Let's begin on the surface of our target, a HAD family hydrolase from Flavobacteriaceae. The patch covered by the binder, a nanobody, centred on an alanine-rich helix, with a proline on one side, a tryptophan on the other and charged loops nearby.

The target sequence: MKTILVDAWNTFITESGIDPEIMALLDRFPNPKIIVTNANEEEQAAFGMVNLPYPLYSMSHHPDKTDPYYFECLLKAYELKAEDTVYFEHNADAVASAAAVGIKTHWYDKDLRDHKKLQEFLERSM

The starting nanobody: DVQLVESGGGLVQPGGSLRLSCAASESIAGINALAWYRQGPGEQRELVAVITRKGYIYYADSVKGRFTISRDNAKNMVYLLMSNLRPEDTAVYYCNRSTSAPWGQGTQVTVSS

Predicted structure:
């Protein structure tokens, strides 16, 4: 069973709170979910990343998701293989970093918010 | 704000090659991710390729093995070399940083026999 990595700010959560369509979509999958962020604890509180429905992973900027080491550490921390992990993310640097460690990654357009494309990605990647 | 201007699009036959260029208004040496996106007729925009400052590269599955992204920091240029082009590669191609609007005019690539 694959694990779904979920980008936090501008994807799962925004100034308007948790995106209800992304939440509903993820809840249709029994797969484990992990929210991934650069934010340290202070930033998490400031951005409303508290009491989230899934575990949150951060390295408090040491390093940011722009460095593949972030994803290597994440995989190790959760005892995951890259081939058993999928990811969606709005930031192209993070997409490139996750891809560099072998994680299948979908670019999520935060402005268009195309949840049909996201659903297709999740369905075909399981 | 850095401005990115796409060029090099055109009409090409299936199996052909084309090189797209992206000219930056200022130094790109400090910009981490530079990327090509595309939007086909009636399609949502998709990420095609990314190159980071440290040299990490991403390609969409649909273009792997056919497209090559590169950056030339000395000339403030990003390139997309497209080989073995297919009709489904027909799109407006956009160069941009890691995320988001505003988008430039793009450059039209049309693959047709």

At the outset, the binder's CDR2 loop lay across target Pro68 and the helix from Ala92 to Ala100. Its framework covered target Trp107, while CDR1 and CDR3 met around target Asp93. I number each chain sequentially, without an antibody scheme, and edited residues are always the binder's. Every structure and every effect on binding came from computation, with nothing measured. Each round edited the best design so far, which I'll call the parent sequence.

Round one examined K54R+Y56I+S100D. Lys54 had grazed target Asp67, Tyr56 had rested on target Pro68 and Ala100, and Ser100 had no lasting partner. Predicted binding was greatly diminished. The variant could not be placed reliably on the target, and no single edit could be blamed.

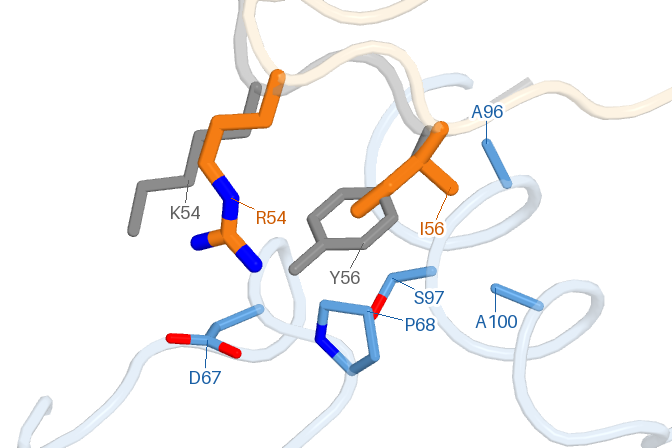
Y56I and K54R near target Asp67, Pro68 and Ala100, with old side chains gray, new ones orange and target residues blue. In every panel, a dashed line is a polar contact in that particular model; the text goes by what most predictions agree on, which may be fewer bonds.

Round two took S100D alone, replacing that unengaged serine. With it, modelled binding came out far weaker than for the parent sequence, again without a dependable pose. The aspartate was therefore enough to do harm in this setting, perhaps because the target's Asp111 lay nearby.

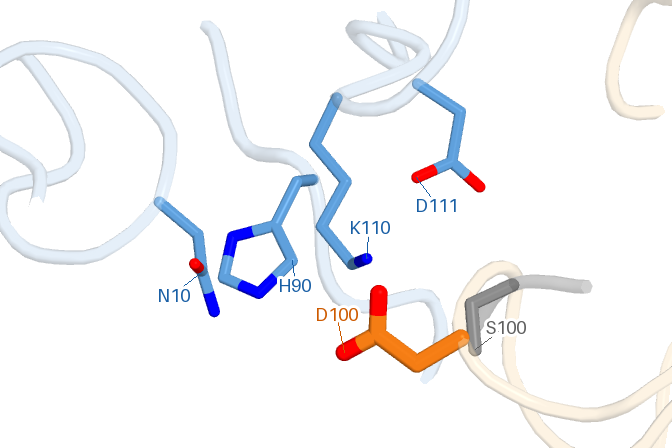
S100D overlaid on the parent's pose, near target His90, Lys110 and Asp111.

Round three brought R53K+Y56I+S98D. Arg53 had no regular contact, Tyr56 lay on target Pro68 and Ala100, and Ser98 hydrogen-bonded to target Asn91 and the backbone of Ala92 and Asp93. Predicted affinity improved, and this became the parent sequence. Lys53 stayed free, Ile56 settled on target Pro68 and Ala96, and Asp98 pressed against target Asp93 despite their like charges, while binder Thr99 lost touch with target Asn91. A compact hydrophobic side chain may have suited the proline and alanine, though this round could not apportion credit.

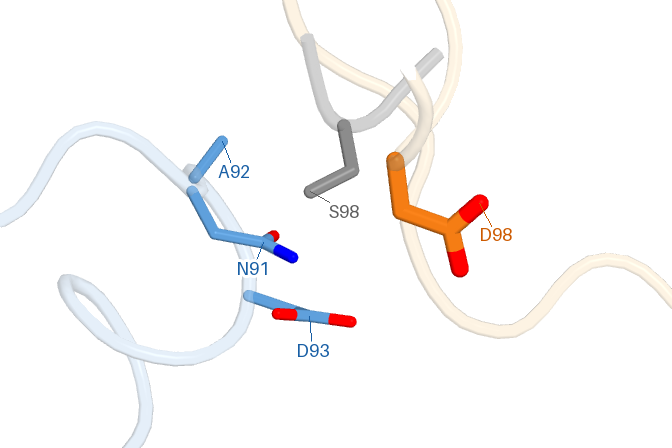
S98D beside target Asn91, Ala92 and Asp93.

Next came V50N+Y58F+D98R. Along the target helix, Val50 had touched Ala92 and Ala96, Tyr58 had covered Val95, Ala96 and Ala99, and Asp98 had met Asp93. Put simply, the binder was predicted to stick far less tightly. No trustworthy pose emerged. Arginine might seem a natural partner for an aspartate, but its bulk, or a polar asparagine against the alanines, could have outweighed any attraction.

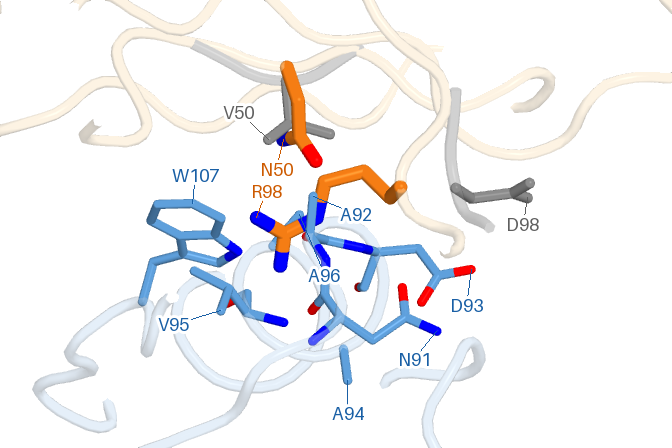
D98R and V50N overlaid on the parent's pose, with target Asn91 through Ala96 and Trp107.

Round five examined N32E+A33K+D98T. All three old residues had contacted target Asp93, Asn32 through a hydrogen bond. Computed binding was sharply diminished, and the binder's placement became uncertain. Two long, charged side chains may have crowded that spot.

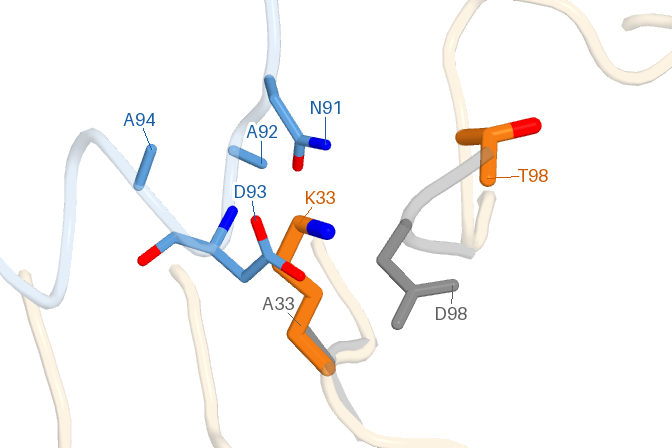
A33K and D98T overlaid on the parent's pose, beside target Asn91 through Ala94.

Round six was G30S+A33T+I56N. Gly30 had no steady partner, Ala33 touched target Asp93, and Ile56 sat on target Pro68 and Ala96. Modelled binding came out much weaker than for the parent sequence. Without a reliable structure, I can only suggest added bulk at 33 or lost hydrophobic contact at 56.

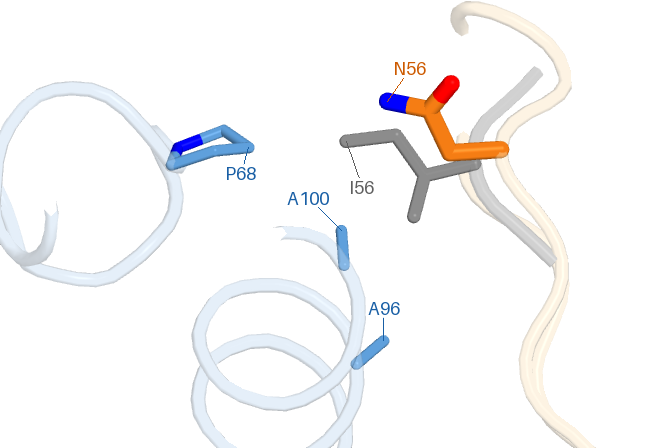
I56N overlaid on the parent's pose, near target Pro68, Ala96 and Ala100.

In round seven, N32D+I56Y+Y58S replaced the asparagine bonded to target Asp93 and the two side chains covering target Pro68, Val95, Ala96 and Ala99. Expected affinity was greatly reduced, with no convincing pose. Plausibly, the new aspartate repelled the target's, while serine left the helix uncovered.

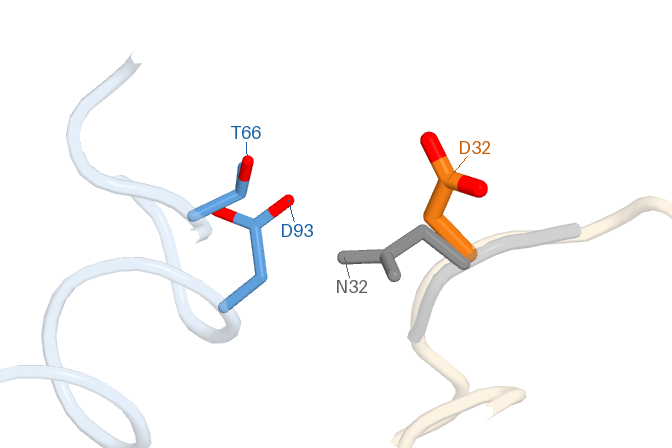
N32D overlaid on the parent's pose, near target Thr66 and Asp93.

Round eight tried A33G+D98R+S100G. Ala33 and Asp98 had leaned on target Asp93, and Ser100, in this parent, hydrogen-bonded to target Lys110. The binder was predicted to hold on far less tightly, and its position was unresolved. The glycines may have cost contacts and loosened the loops, and arginine at 98 was again a suspect.

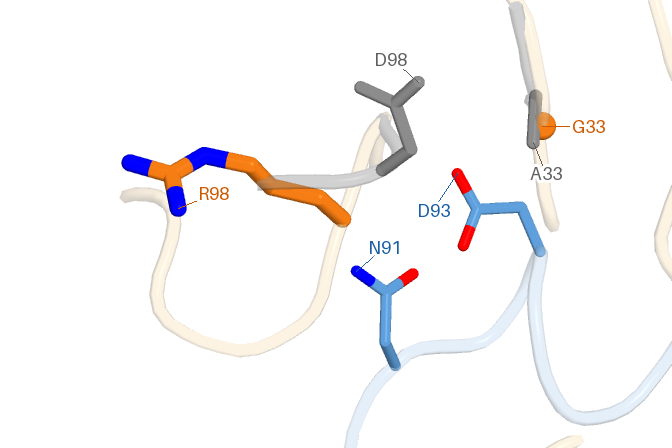
D98R and A33G overlaid on the parent's pose, beside target Asn91 and Asp93.

Round nine examined S100D again, now replacing a serine bonded to target Lys110. Predicted binding was essentially unaffected, so the parent sequence stayed. Asp100 formed a salt bridge with that lysine, perhaps an even trade given the cost of taking charges out of water. Notice how much the background mattered compared with round two.

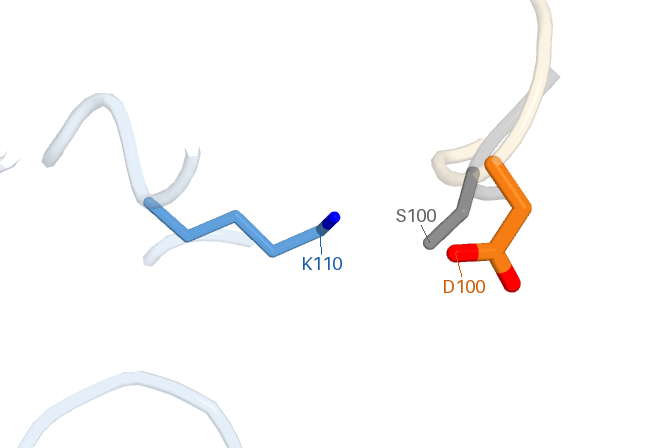
S100D beside target Lys110.

Round ten combined N32D+I56P+Y58S. Asn32 had bonded to target Asp93, while Ile56 and Tyr58 had covered the target's Pro68 and helix. Computed binding came out far weaker than for the parent sequence. The nanobody took a different pose, with Asp32 against target Trp9 and the like-charged Glu15, bonding to the latter's backbone. Pro56 and Ser58 only brushed target Glu15 and Ala46, respectively, suggesting that the original anchors had been lost.

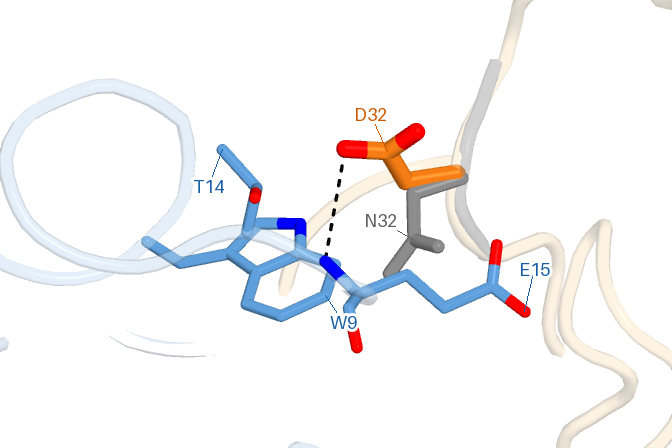
N32D near target Trp9, Thr14 and Glu15, with the parent overlaid on the variant's pose.

Then came I56R, at the isoleucine resting on target Pro68 and Ala96. Predicted affinity was reduced. The pose shifted, leaving Arg56 just skimming target Ala46. A long, charged side chain probably made a poor match for that small nonpolar patch.

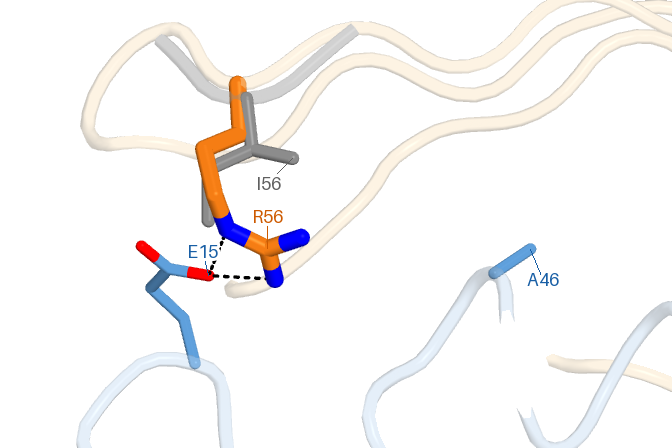
I56R near target Glu15 and Ala46, with the parent overlaid on the variant's pose.

Round twelve, V50I, added one carbon to the valine touching target Ala92 and Ala96. Put simply, the binder was expected to stick much less tightly, and it found no reliable pose. The chemistry had hardly changed, so I suspect there was no spare room.

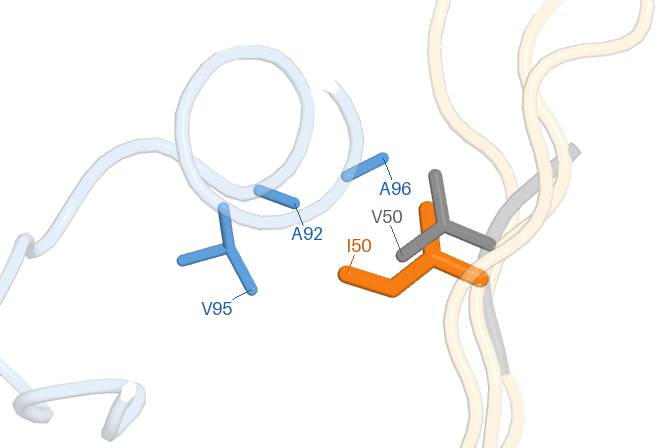
V50I beside target Ala92, Val95 and Ala96.

Round thirteen examined K53R+I56Y+S100D. Lys53 had been free, Ile56 on target Pro68 and Ala96, and Ser100 bonded to target Lys110. Modelled binding was strongly diminished. Arg53 found no partner, Asp100 made its salt bridge, and Tyr56 reached target Pro68 and Ala100 but not Ala96. Since S100D alone had been neutral in this parent, the tyrosine seemed the likeliest cause.

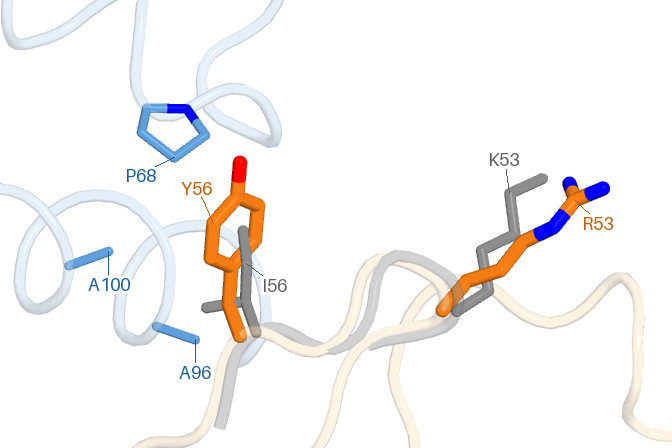
I56Y and K53R, with target Pro68, Ala96 and Ala100.

In round fourteen, Y58I replaced the ring lying across target Val95, Ala96 and Ala99. Predicted binding came out far weaker than for the parent sequence, with no dependable placement. Hydrophobicity alone was apparently insufficient, perhaps because a branched side chain could not span the helix as the flat ring had.

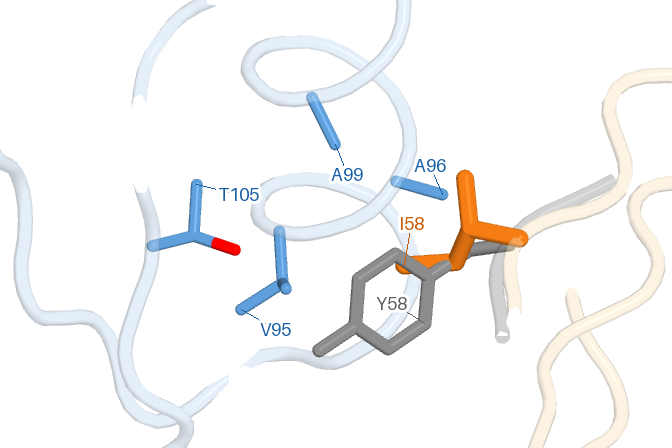
Y58I near target Val95, Ala96, Ala99 and Thr105.

Round fifteen made I28V, at a CDR1 residue with no steady target contact. Computed affinity improved, and the edit joined the parent sequence. Val28 had no steady contact either, so the interface contacts did not explain the gain.

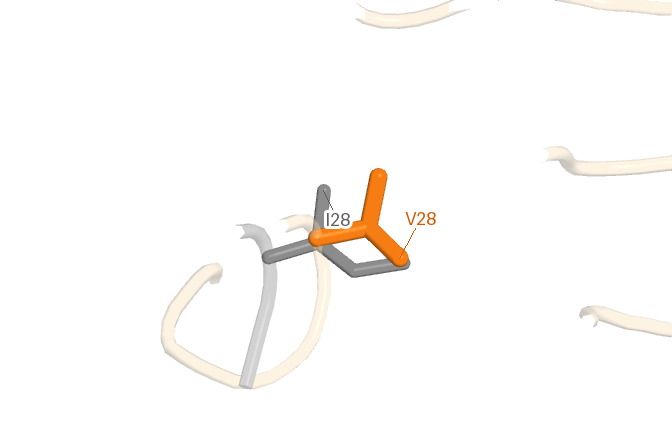
I28V, with no target residue close enough to draw.

Round sixteen tried I56Y alone, at the contact with target Pro68 and Ala96. The binder was predicted to stick far less tightly. Tyr56 kept only target Pro68. This isolated the preference for isoleucine over tyrosine, probably because isoleucine fitted against both the proline and target Ala96.

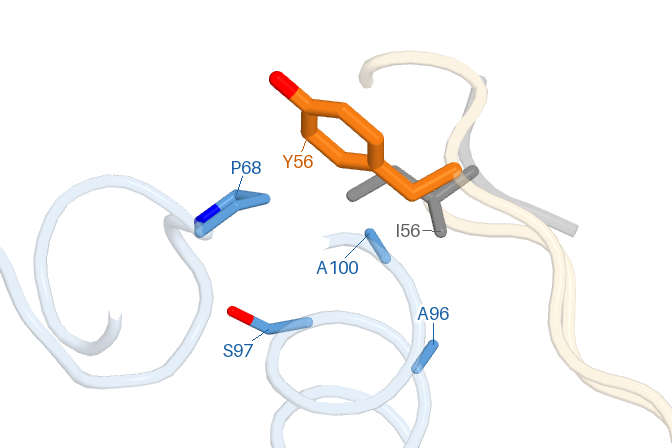
I56Y beside target Pro68, Ala96, Ser97 and Ala100.

Round seventeen examined K54R, where the lysine by now hydrogen-bonded to the backbone of target Thr66. Predicted binding was enhanced, and the edit was carried forward. Arg54 kept that bond, lay against target Thr66 and Asp67, and formed a salt bridge with Asp67. Its broad guanidinium group likely let it engage backbone and carboxylate together.

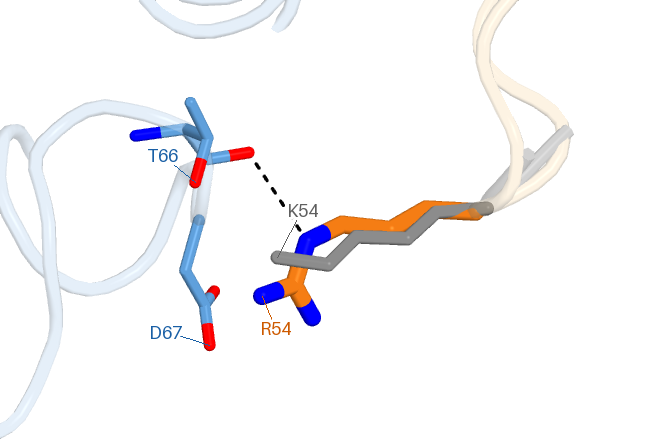
K54R beside target Thr66 and Asp67.

In round eighteen, I56P replaced the isoleucine on target Pro68 and Ala96. Modelled binding came out weaker than for the parent sequence. Pro56 touched both and added target Ala100, so the contacts alone gave no explanation. Proline may have strained the binder's backbone.

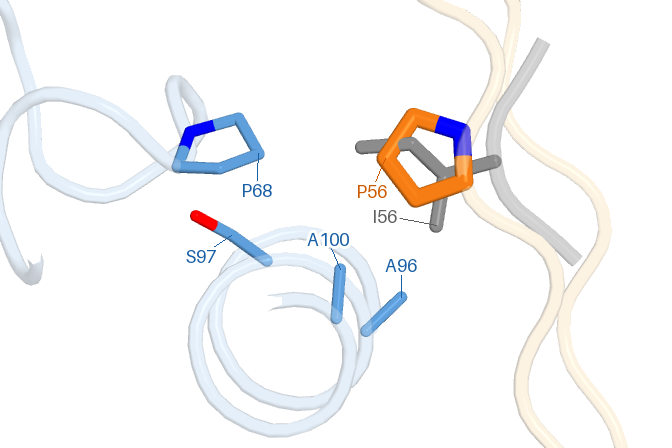
I56P beside target Pro68, Ala96, Ser97 and Ala100.

Round nineteen made A35M, at an alanine that just reached target Ala92. Expected affinity was greatly reduced, and no credible pose remained. Methionine was probably too large for the space.

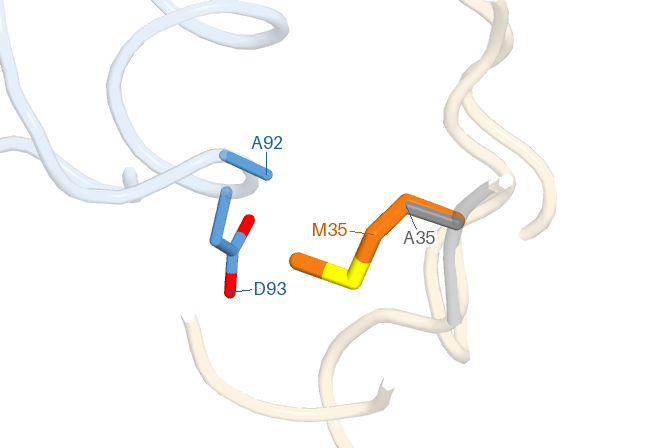
A35M overlaid on the parent's pose, near target Ala92 and Asp93.

The best design was therefore the one from round seventeen, carrying I28V+R53K+K54R+Y56I+S98D. It had a confidently modelled interface and was predicted to bind far better than the start.

Its sequence: DVQLVESGGGLVQPGGSLRLSCAASESVAGINALAWYRQGPGEQRELVAVITKRGIIYYADSVKGRFTISRDNAKNMVYLLMSNLRPEDTAVYYCNRDTSAPWGQGTQVTVSS

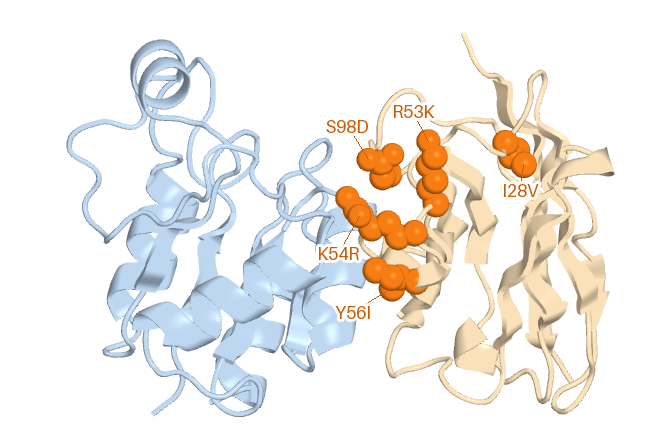
The whole final complex, with the target pale blue, the binder pale orange and side chains that differ from the start as orange spheres.

So what did this target want from a binder? The predictions favored a closely fitted nonpolar surface over its helix and Pro68, made of valine at binder position 50, isoleucine at 56 and tyrosine at 58. Beside that, they favored arginine at 54, facing target Thr66 and Asp67, and, for unclear reasons, valine at 28. The binder's Tyr37, Arg45, Leu47 and Trp103 surrounded target Trp107, with Arg45 also pairing with target Asp109, though none of these was edited. Binder Asp98 ended up hydrogen-bonded to target Asn91 and the Ala92 backbone, but was never tested alone. Binder Ser100 bonded to target Asp111, and aspartate in its place had offered no advantage.

The predictions went against extra bulk at binder positions 35 and 50, against tyrosine, arginine or proline at 56, and against losing the ring at 58. On the weaker evidence of combined edits, they also favored keeping alanine at 33 and avoiding an acid at 32, near the target's Asp93.